# Substitutions at a nanobody's interface with a GNAT acetyltransferase

The target is a GNAT family acetyltransferase from Litoreibacter: MSDRPTRHVHVSLRPYRRGDGPATHRVFYDAVHRGAAAHYSPYEREAWAPVDTPPDGWDDKLLAQNCQVAEMERRIVGFMSLTETGHIDMAFVAPQVMGAGVADQLYGRLEADARASGLAELTTDASHLARRFFARHGWEVVAAQTIKANGRDIENFRMHKTL

The starting binder is a nanobody (VHH): EVQLVESGGGLVQPGGSLRLSCAASGFPFNFFLMSWVRQAPGKGLEWVAVISGFSGATDYVDSVKGRFTISRDNAKKSLYLQMNSLRAEDTAVYYCARVRLLRNSLRNFEILVRGQGTLVTVSS

Here is the predicted structure of the unmutated complex.
Amino acid sequence: MSDRPTRHVHVSLRPYRRGDGPATHRVFYDAVHRGAAAHYSPYEREAWAPVDTPPDGWDDKLLAQNCQVAEMERRIVGFMSLTETGHIDMAFVAPQVMGAGVADQLYGRLEADARASGLAELTTDASHLARRFFARHGWEVVAAQTIKANGRDIENFRMHKTL
Amino acid sequence: EVQLVESGGGLVQPGGSLRLSCAASGFPFNFFLMSWVRQAPGKGLEWVAVISGFSGATDYVDSVKGRFTISRDNAKKSLYLQMNSLRAEDTAVYYCARVRLLRNSLRNFEILVRGQGTLVTVSS
């Protein structure tokens, strides 16, 4: 009887680099439209991720943050970014590798970097899907909130962790 | 407290070189965009170069491309500007700055903190 893989698949982590825009945006797009489908209507998902190509400024935004990219078989399958203020701005994993430990590996690297740099706390605005992930890592919900994206209200959760 | 201390300025002839240094303390240096900005006599601040903390991505104002190189050493919490082929119009006080992006563009940022500056004079 063959062994099943462990919960954690092997990925290589590296910093975001110029040119990763299309692949990371594809991960974001697919995570919103397929990965979040149980939590958000088609209208909400279209408002959140209206196009499948990166908008102006996508590359520069992520280059300016501590953004880690997860690669599997030379394909980008996830990314997570942390600003200088301790805010996790983006946290997305491709639907086909959800639940396989990729987000845990990305988060672990970012939390370690935050601690080593002396940040006192972390914040994020988590989707319904991401809320459970951050809760497992010891984050607490501060508030449920509604944001506007392209003319539609999208619910998410402000979350916080003391380091 | 946050401190940025520049050094390496001085008088140099046209065509010469200088290397500016900035020692940073009091903040998580590797997380911040850092920039060199300059102010020529009687003029406003002009950004010169910017470098991201983690990715190492750089950008430069067009007038210095190919002549100036921004770099950083995150372990030493230091920012550098190598200035080659200096011209009279490069004469300015140069400031090390901690910056934040505006409008998601490396060419567009606000200064959060800057140092006292170091004077570079390019003159025959």

The site has two neighboring patches. One centers on the target's helical residues D60, K61, L63 and A64, flanked by loop residue G57 and strand residue N66, and mainly meets the binder's CDR2 and CDR3 loops. The other faces CDR1 and brings together target L82, T83 and E84, helical D113 and S117, and loop residue L119.

Numbering is sequential along each chain and follows no antibody scheme. All structures and changes in binding are computed predictions, with no measurement to confirm them. Each round makes one substitution in the template, the best design so far, and is judged against it.

## Around the target's D60–A64 helix

Round 1 makes L101K in CDR3, where the leucine rests against target A64. The variant is predicted to bind far more weakly, and no reliable bound arrangement emerges. An alanine's methyl group offers nothing to offset a charge, so lysine probably suits this spot poorly. The template keeps L101.

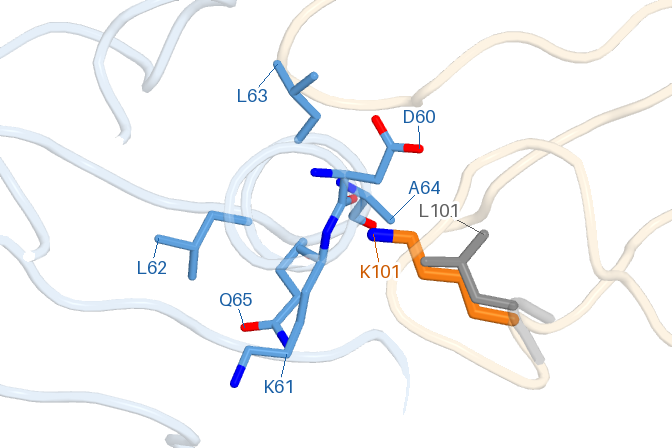
L101K is overlaid on the template's pose near target D60 through Q65, with the old side chain gray, the new one orange and target residues blue. Dashes in these pictures mark polar contacts in a single prediction; the text follows the consensus of the predictions, so the two can differ.

In round 2, S52M replaces a CDR2 serine that hydrogen-bonds to the backbone of target L63. The modelled interface deteriorates sharply, and the substitution is dropped. The binder cannot be placed with confidence. Methionine is much longer than serine and may not fit so close to the helix.

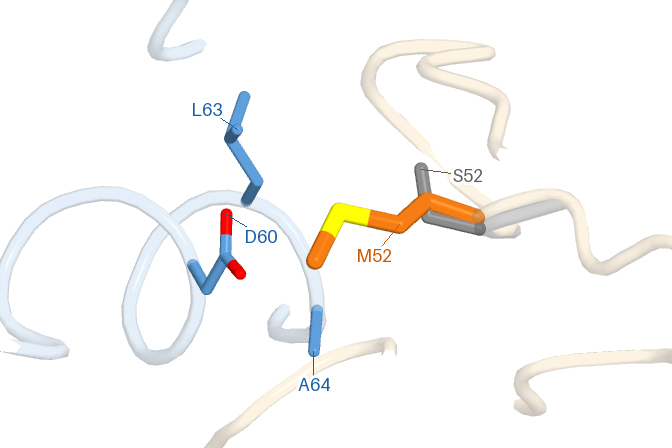
S52M is laid onto the template's pose beside target D60, L63 and A64.

Round 3 tests L106F in CDR3. The leucine touches target D60 and hydrogen-bonds to it through the binder's backbone. Predicted affinity is much higher, and this variant becomes the template. F106 keeps both interactions and also reaches target L63 and A64. Its broad ring plausibly covers nonpolar helix surface that leucine leaves exposed.

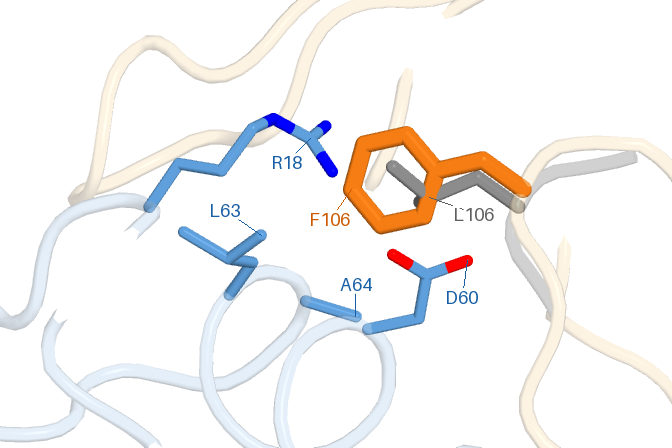
L106F is shown with target R18, D60, L63 and A64.

## The CDR1 patch and the helix face

Round 4 makes F31Y in CDR1, where the phenylalanine nestles among target L82, E84, D113, S117 and L119. The modelled interaction gets weaker, so F31 stays. Tyrosine retains most of these neighbors, gaining T83 and losing D113. Its hydroxyl needs both room and a hydrogen-bond partner, and may shift the ring into a poorer fit.

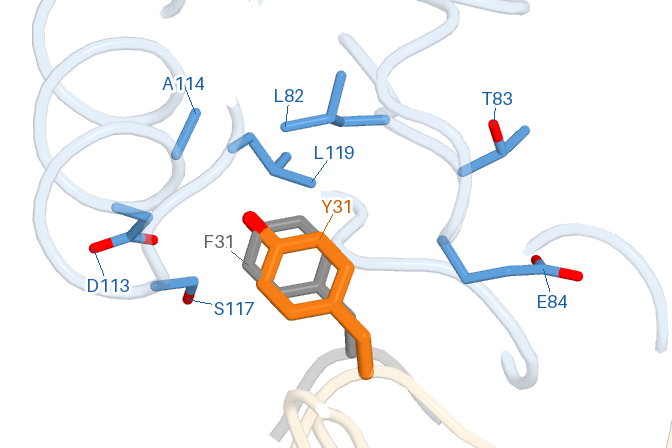
F31Y appears among target L82, T83, E84, D113, S117 and L119.

Round 5 introduces F106K, replacing the ring that lies across target D60, L63 and A64. This is expected to hurt binding greatly, and the template is unchanged. No dependable pose is found. Although lysine could in principle pair with D60, that prospect apparently cannot replace nonpolar contact with L63 and A64.

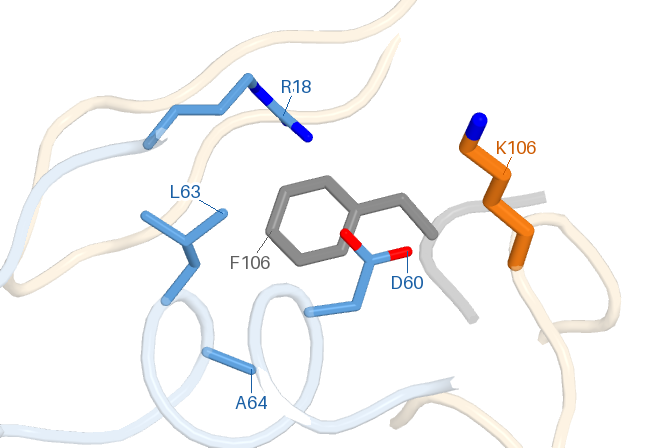
F106K is superimposed on the template's pose near target R18, D60, L63 and A64.

In round 6, T58S removes a methyl group from a CDR2 residue that only grazes target R18. Predicted affinity is about the same, and T58 is retained. Serine brushes R18 just as lightly, suggesting that the methyl contributes little at this edge of the interface.

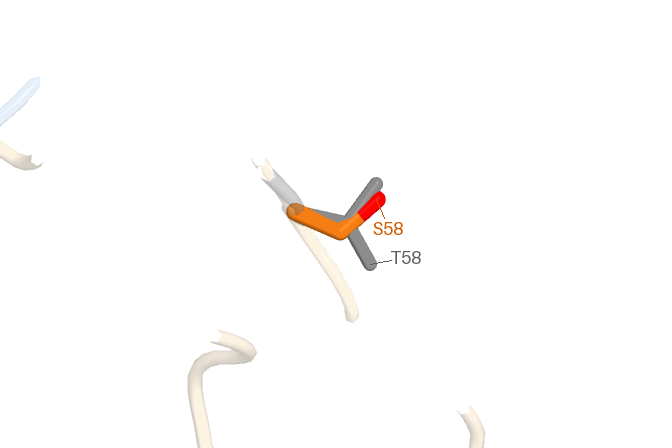
T58S is shown with no target residue close enough to draw.

Round 7 tries F106T at the ring covering target D60, L63 and A64. The modelled interaction gets much weaker, so phenylalanine remains. The variant has no convincing placement on the target. Threonine is uncharged, but it is short and partly polar, and probably cannot span the same surface.

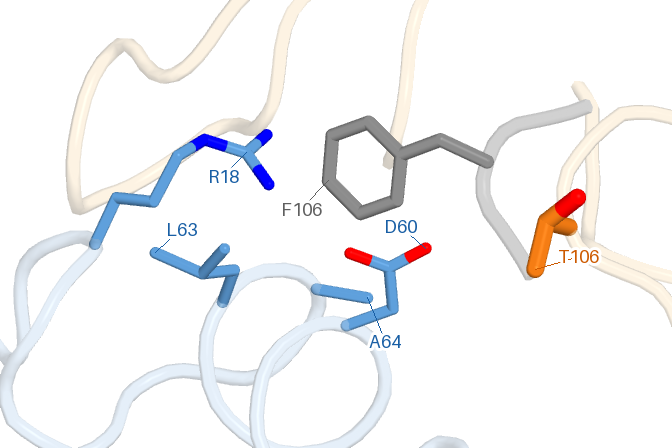
F106T is overlaid on the template's pose with target R18, D60, L63 and A64.

Round 8 makes P28T in CDR1, where the proline lightly brushes target S117 and L119. The variant is predicted to bind more weakly and is set aside. Threonine sits more firmly against S117, but binder N30 loses its hydrogen bond to that residue, and binder F31 loses contact with target L82 and D113. The local gain seems to come at the cost of displacing the rest of the loop.

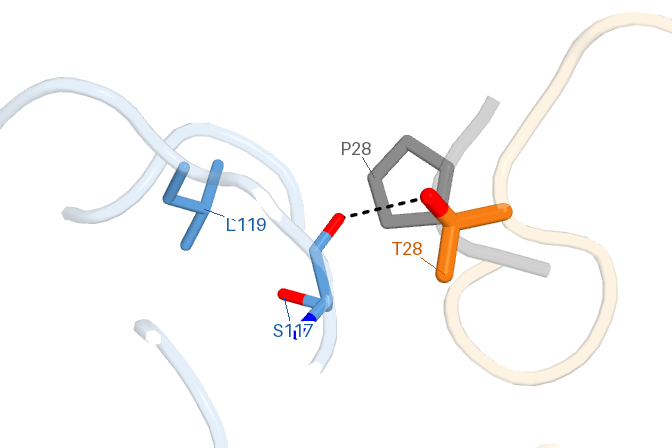
P28T is shown beside target S117 and L119.

In round 9, F106D puts a carboxylate in place of the ring that contacts target D60, L63 and A64. Predicted affinity is far lower, and F106 stays. No trustworthy complex results. Repulsion from D60 may contribute, but the simplest explanation shared with lysine and threonine is the loss of a large hydrophobic side chain.

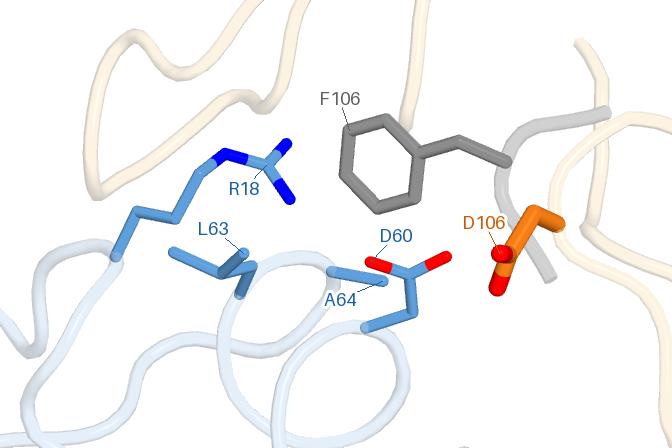
F106D is laid onto the template's pose near target R18, D60, L63 and A64.

## Near target N66 and A64, and the base of CDR3

Round 10 tests F54G, removing a CDR2 side chain that leans on target N66. The modelled interface deteriorates severely, and the template keeps F54. The binder's position becomes uncertain. Glycine offers no replacement for the ring's surface and also loosens the backbone, and either effect could be responsible.

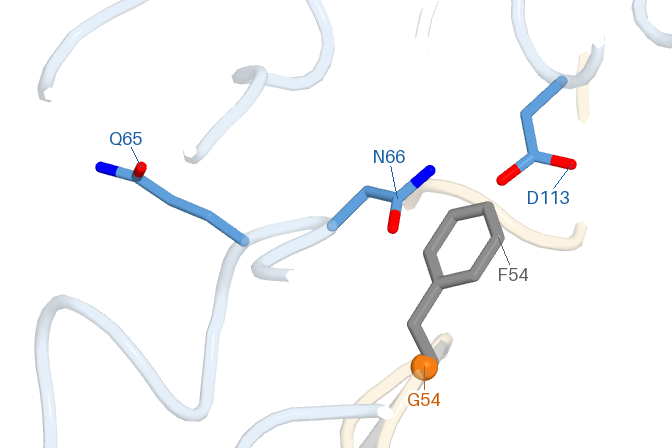
F54G is superimposed on the template's pose with target Q65, N66 and D113.

Round 11 makes L33A, shortening a CDR1 leucine that meets target A64. The variant is predicted to bind much more weakly and is discarded. It yields no reliable pose. Because A64 projects so little, the binder probably has to supply the reach, and a second alanine would leave a gap.

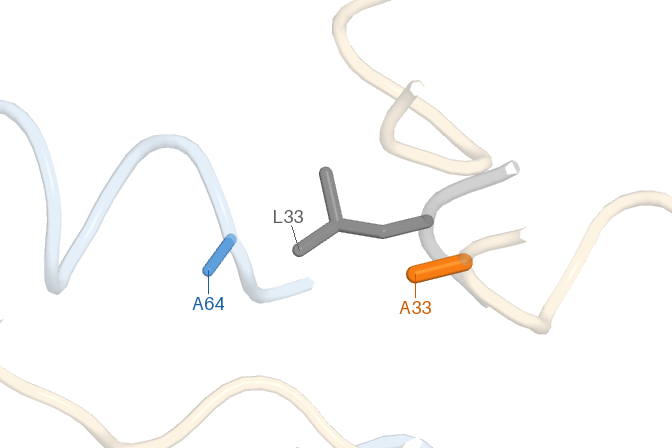
L33A is shown with target A64.

In round 12, L112D changes a leucine near the end of CDR3 that has no consistent contact with the target. The modelled interaction gets stronger, so D112 joins F106 in the template. Aspartate makes no lasting target contact either, although binder F31 now also touches target T83. An indirect effect on loop shape is possible, but the contacts do not establish the cause.

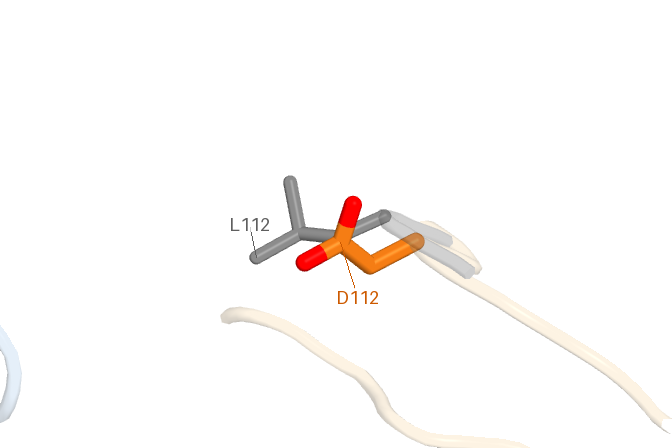
L112D is shown with no target residue within drawing distance.

## CDR2 and the edges of the site

Round 13 introduces S55F in CDR2. The serine lies against target L63 and hydrogen-bonds to its backbone. The substitution is expected to hurt badly and is not kept. No bound arrangement is predicted with confidence. Phenylalanine both removes the hydroxyl and adds bulk, so the loss could reflect a missing bond, crowding or both.

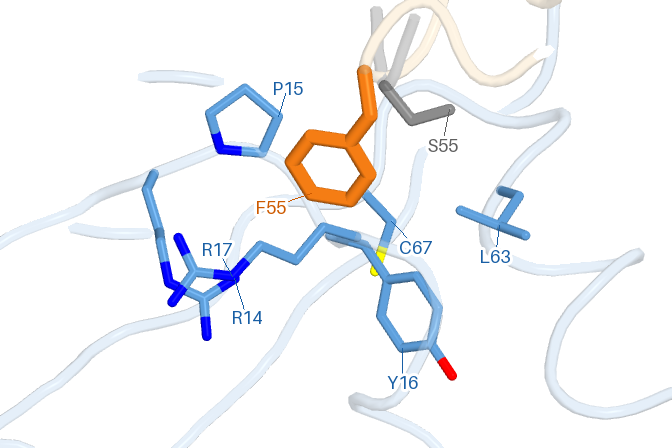
S55F is overlaid on the template's pose near target R14, P15, Y16, R17, L63 and C67.

Round 14 tries P28A, at a proline that now just skims target S117. Predicted affinity is essentially unchanged, and P28 stays. Alanine makes the same faint contact. The proline ring therefore seems dispensable, and the earlier penalty from threonine may come from its branched, polar side chain.

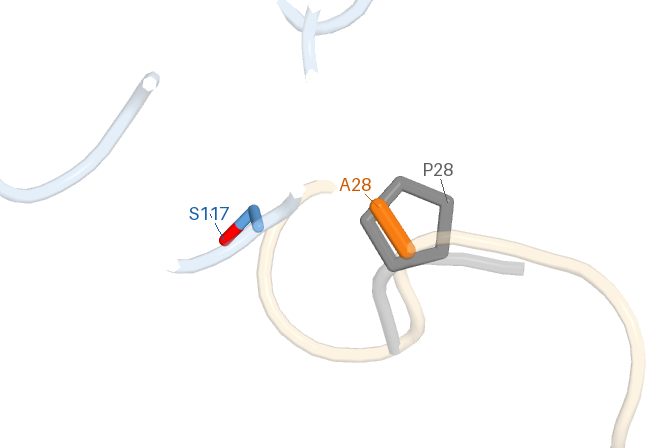
P28A appears next to target S117.

In round 15, S105F enlarges a CDR3 residue that has only glancing contact with target D60. The modelled interface deteriorates greatly, so serine is retained. The new ring lies against target D56 and G57, while binder F31 loses contact with target D113. Accommodating the ring may tilt the binder and disturb its fit on the other patch.

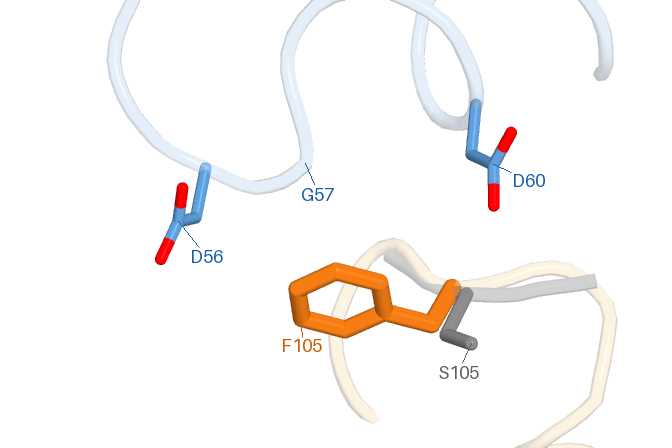
S105F is shown with target D56, G57 and D60.

Round 16 makes S52G, removing the CDR2 side chain at a position that hydrogen-bonds to the backbone of target L63. The variant is predicted to bind more tightly, and G52 enters the template alongside F106 and D112. The bond is gone, and glycine scarcely reaches L63. Taken with the methionine result, this suggests that small size or backbone freedom matters more here than the bond, though no new contact explains the gain.

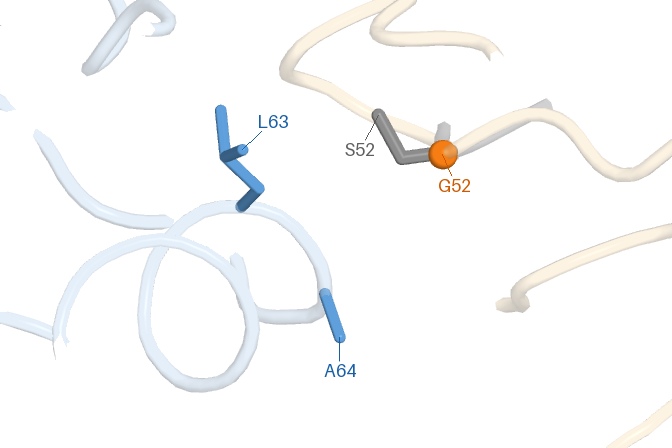
S52G is shown beside target L63 and A64.

Round 17 tests A57W in CDR2, where the alanine sits against target L63. Predicted affinity is much lower, and A57 remains. Tryptophan keeps the L63 contact and adds target R18, but binder F31 parts from target D113. As with S105F, extra bulk at the edge may unseat the binder elsewhere.

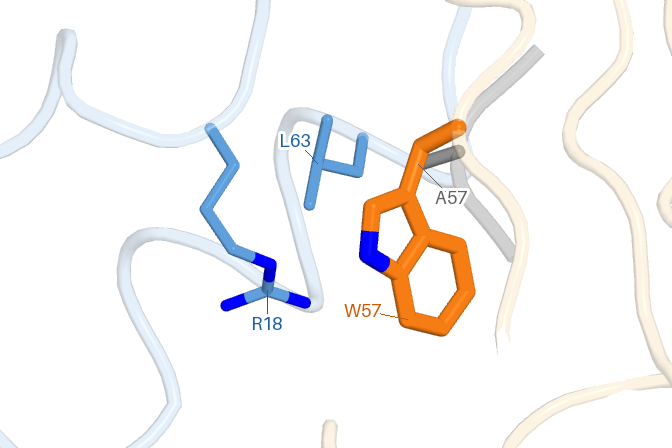
A57W appears with target R18 and L63.

Round 18 makes F31Y in the current template, where the ring contacts target L82, T83, E84, D113, S117 and L119. The modelled interaction gets far weaker, and F31 is kept. The binder adopts a different pose, in which tyrosine rests only against D113. The hydroxyl again seems poorly accommodated. The penalty is larger than in round 4, but L112D and S52G have both entered since, so neither can be singled out as the reason.

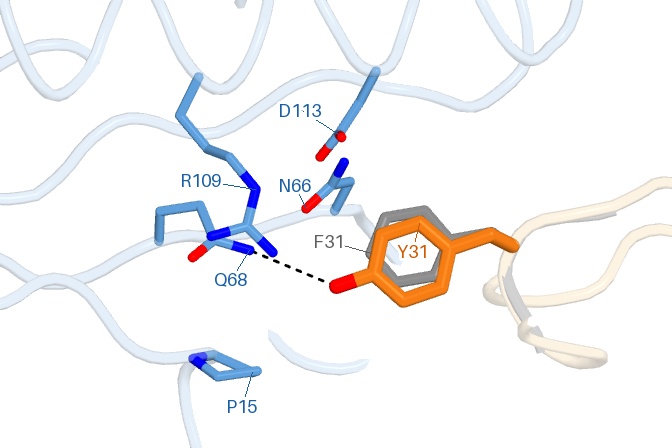
F31Y is shown with the template laid onto the variant's pose, near target P15, N66, Q68, R109 and D113.

## What this target wants from a binder

The best design carries S52G, L106F and L112D, has a confidently modelled interface, and is predicted to bind far more tightly than the start: EVQLVESGGGLVQPGGSLRLSCAASGFPFNFFLMSWVRQAPGKGLEWVAVIGGFSGATDYVDSVKGRFTISRDNAKKSLYLQMNSLRAEDTAVYYCARVRLLRNSFRNFEIDVRGQGTLVTVSS

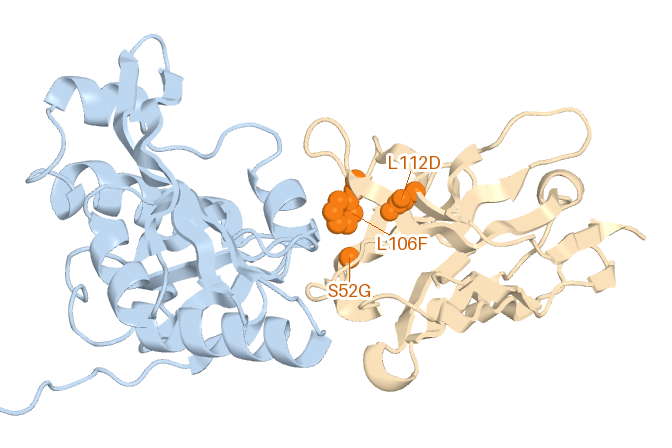
The whole final complex is shown with the target pale blue, the binder pale orange and the side chains that differ from the start as orange spheres.

The predictions favor hydrophobic cover over the target's L63 and A64. Binder position 106 does best with phenylalanine, ahead of leucine, while lysine, threonine and aspartate are strongly disfavored. Leucines at 33 and 101 are worth keeping, since shortening the first or charging the second carries a large predicted cost. Binder N104, never varied, extends the contact to target G57 and K61.

Aromatic rings carry the rest of the modelled interface. Binder F54 meets target N66 and D113 in the best design, and F31 fills the patch between target L82 and L119, where even tyrosine is disfavored. The untested binder F32 rests against target E84.

Close to target L63, the predictions favor small CDR2 residues: glycine at 52, a hydrogen-bonding serine at 55 and alanine at 57. Binder position 58 tolerates serine, and position 28 accepts alanine better than threonine. Away from the interface, aspartate is preferred to leucine at 112, for reasons that remain unclear.

Large side chains are the thing to avoid at binder positions 52, 55, 57 and 105. In these models, a new contact at the edge of the site does not pay when F31 loses part of its fit at the same time.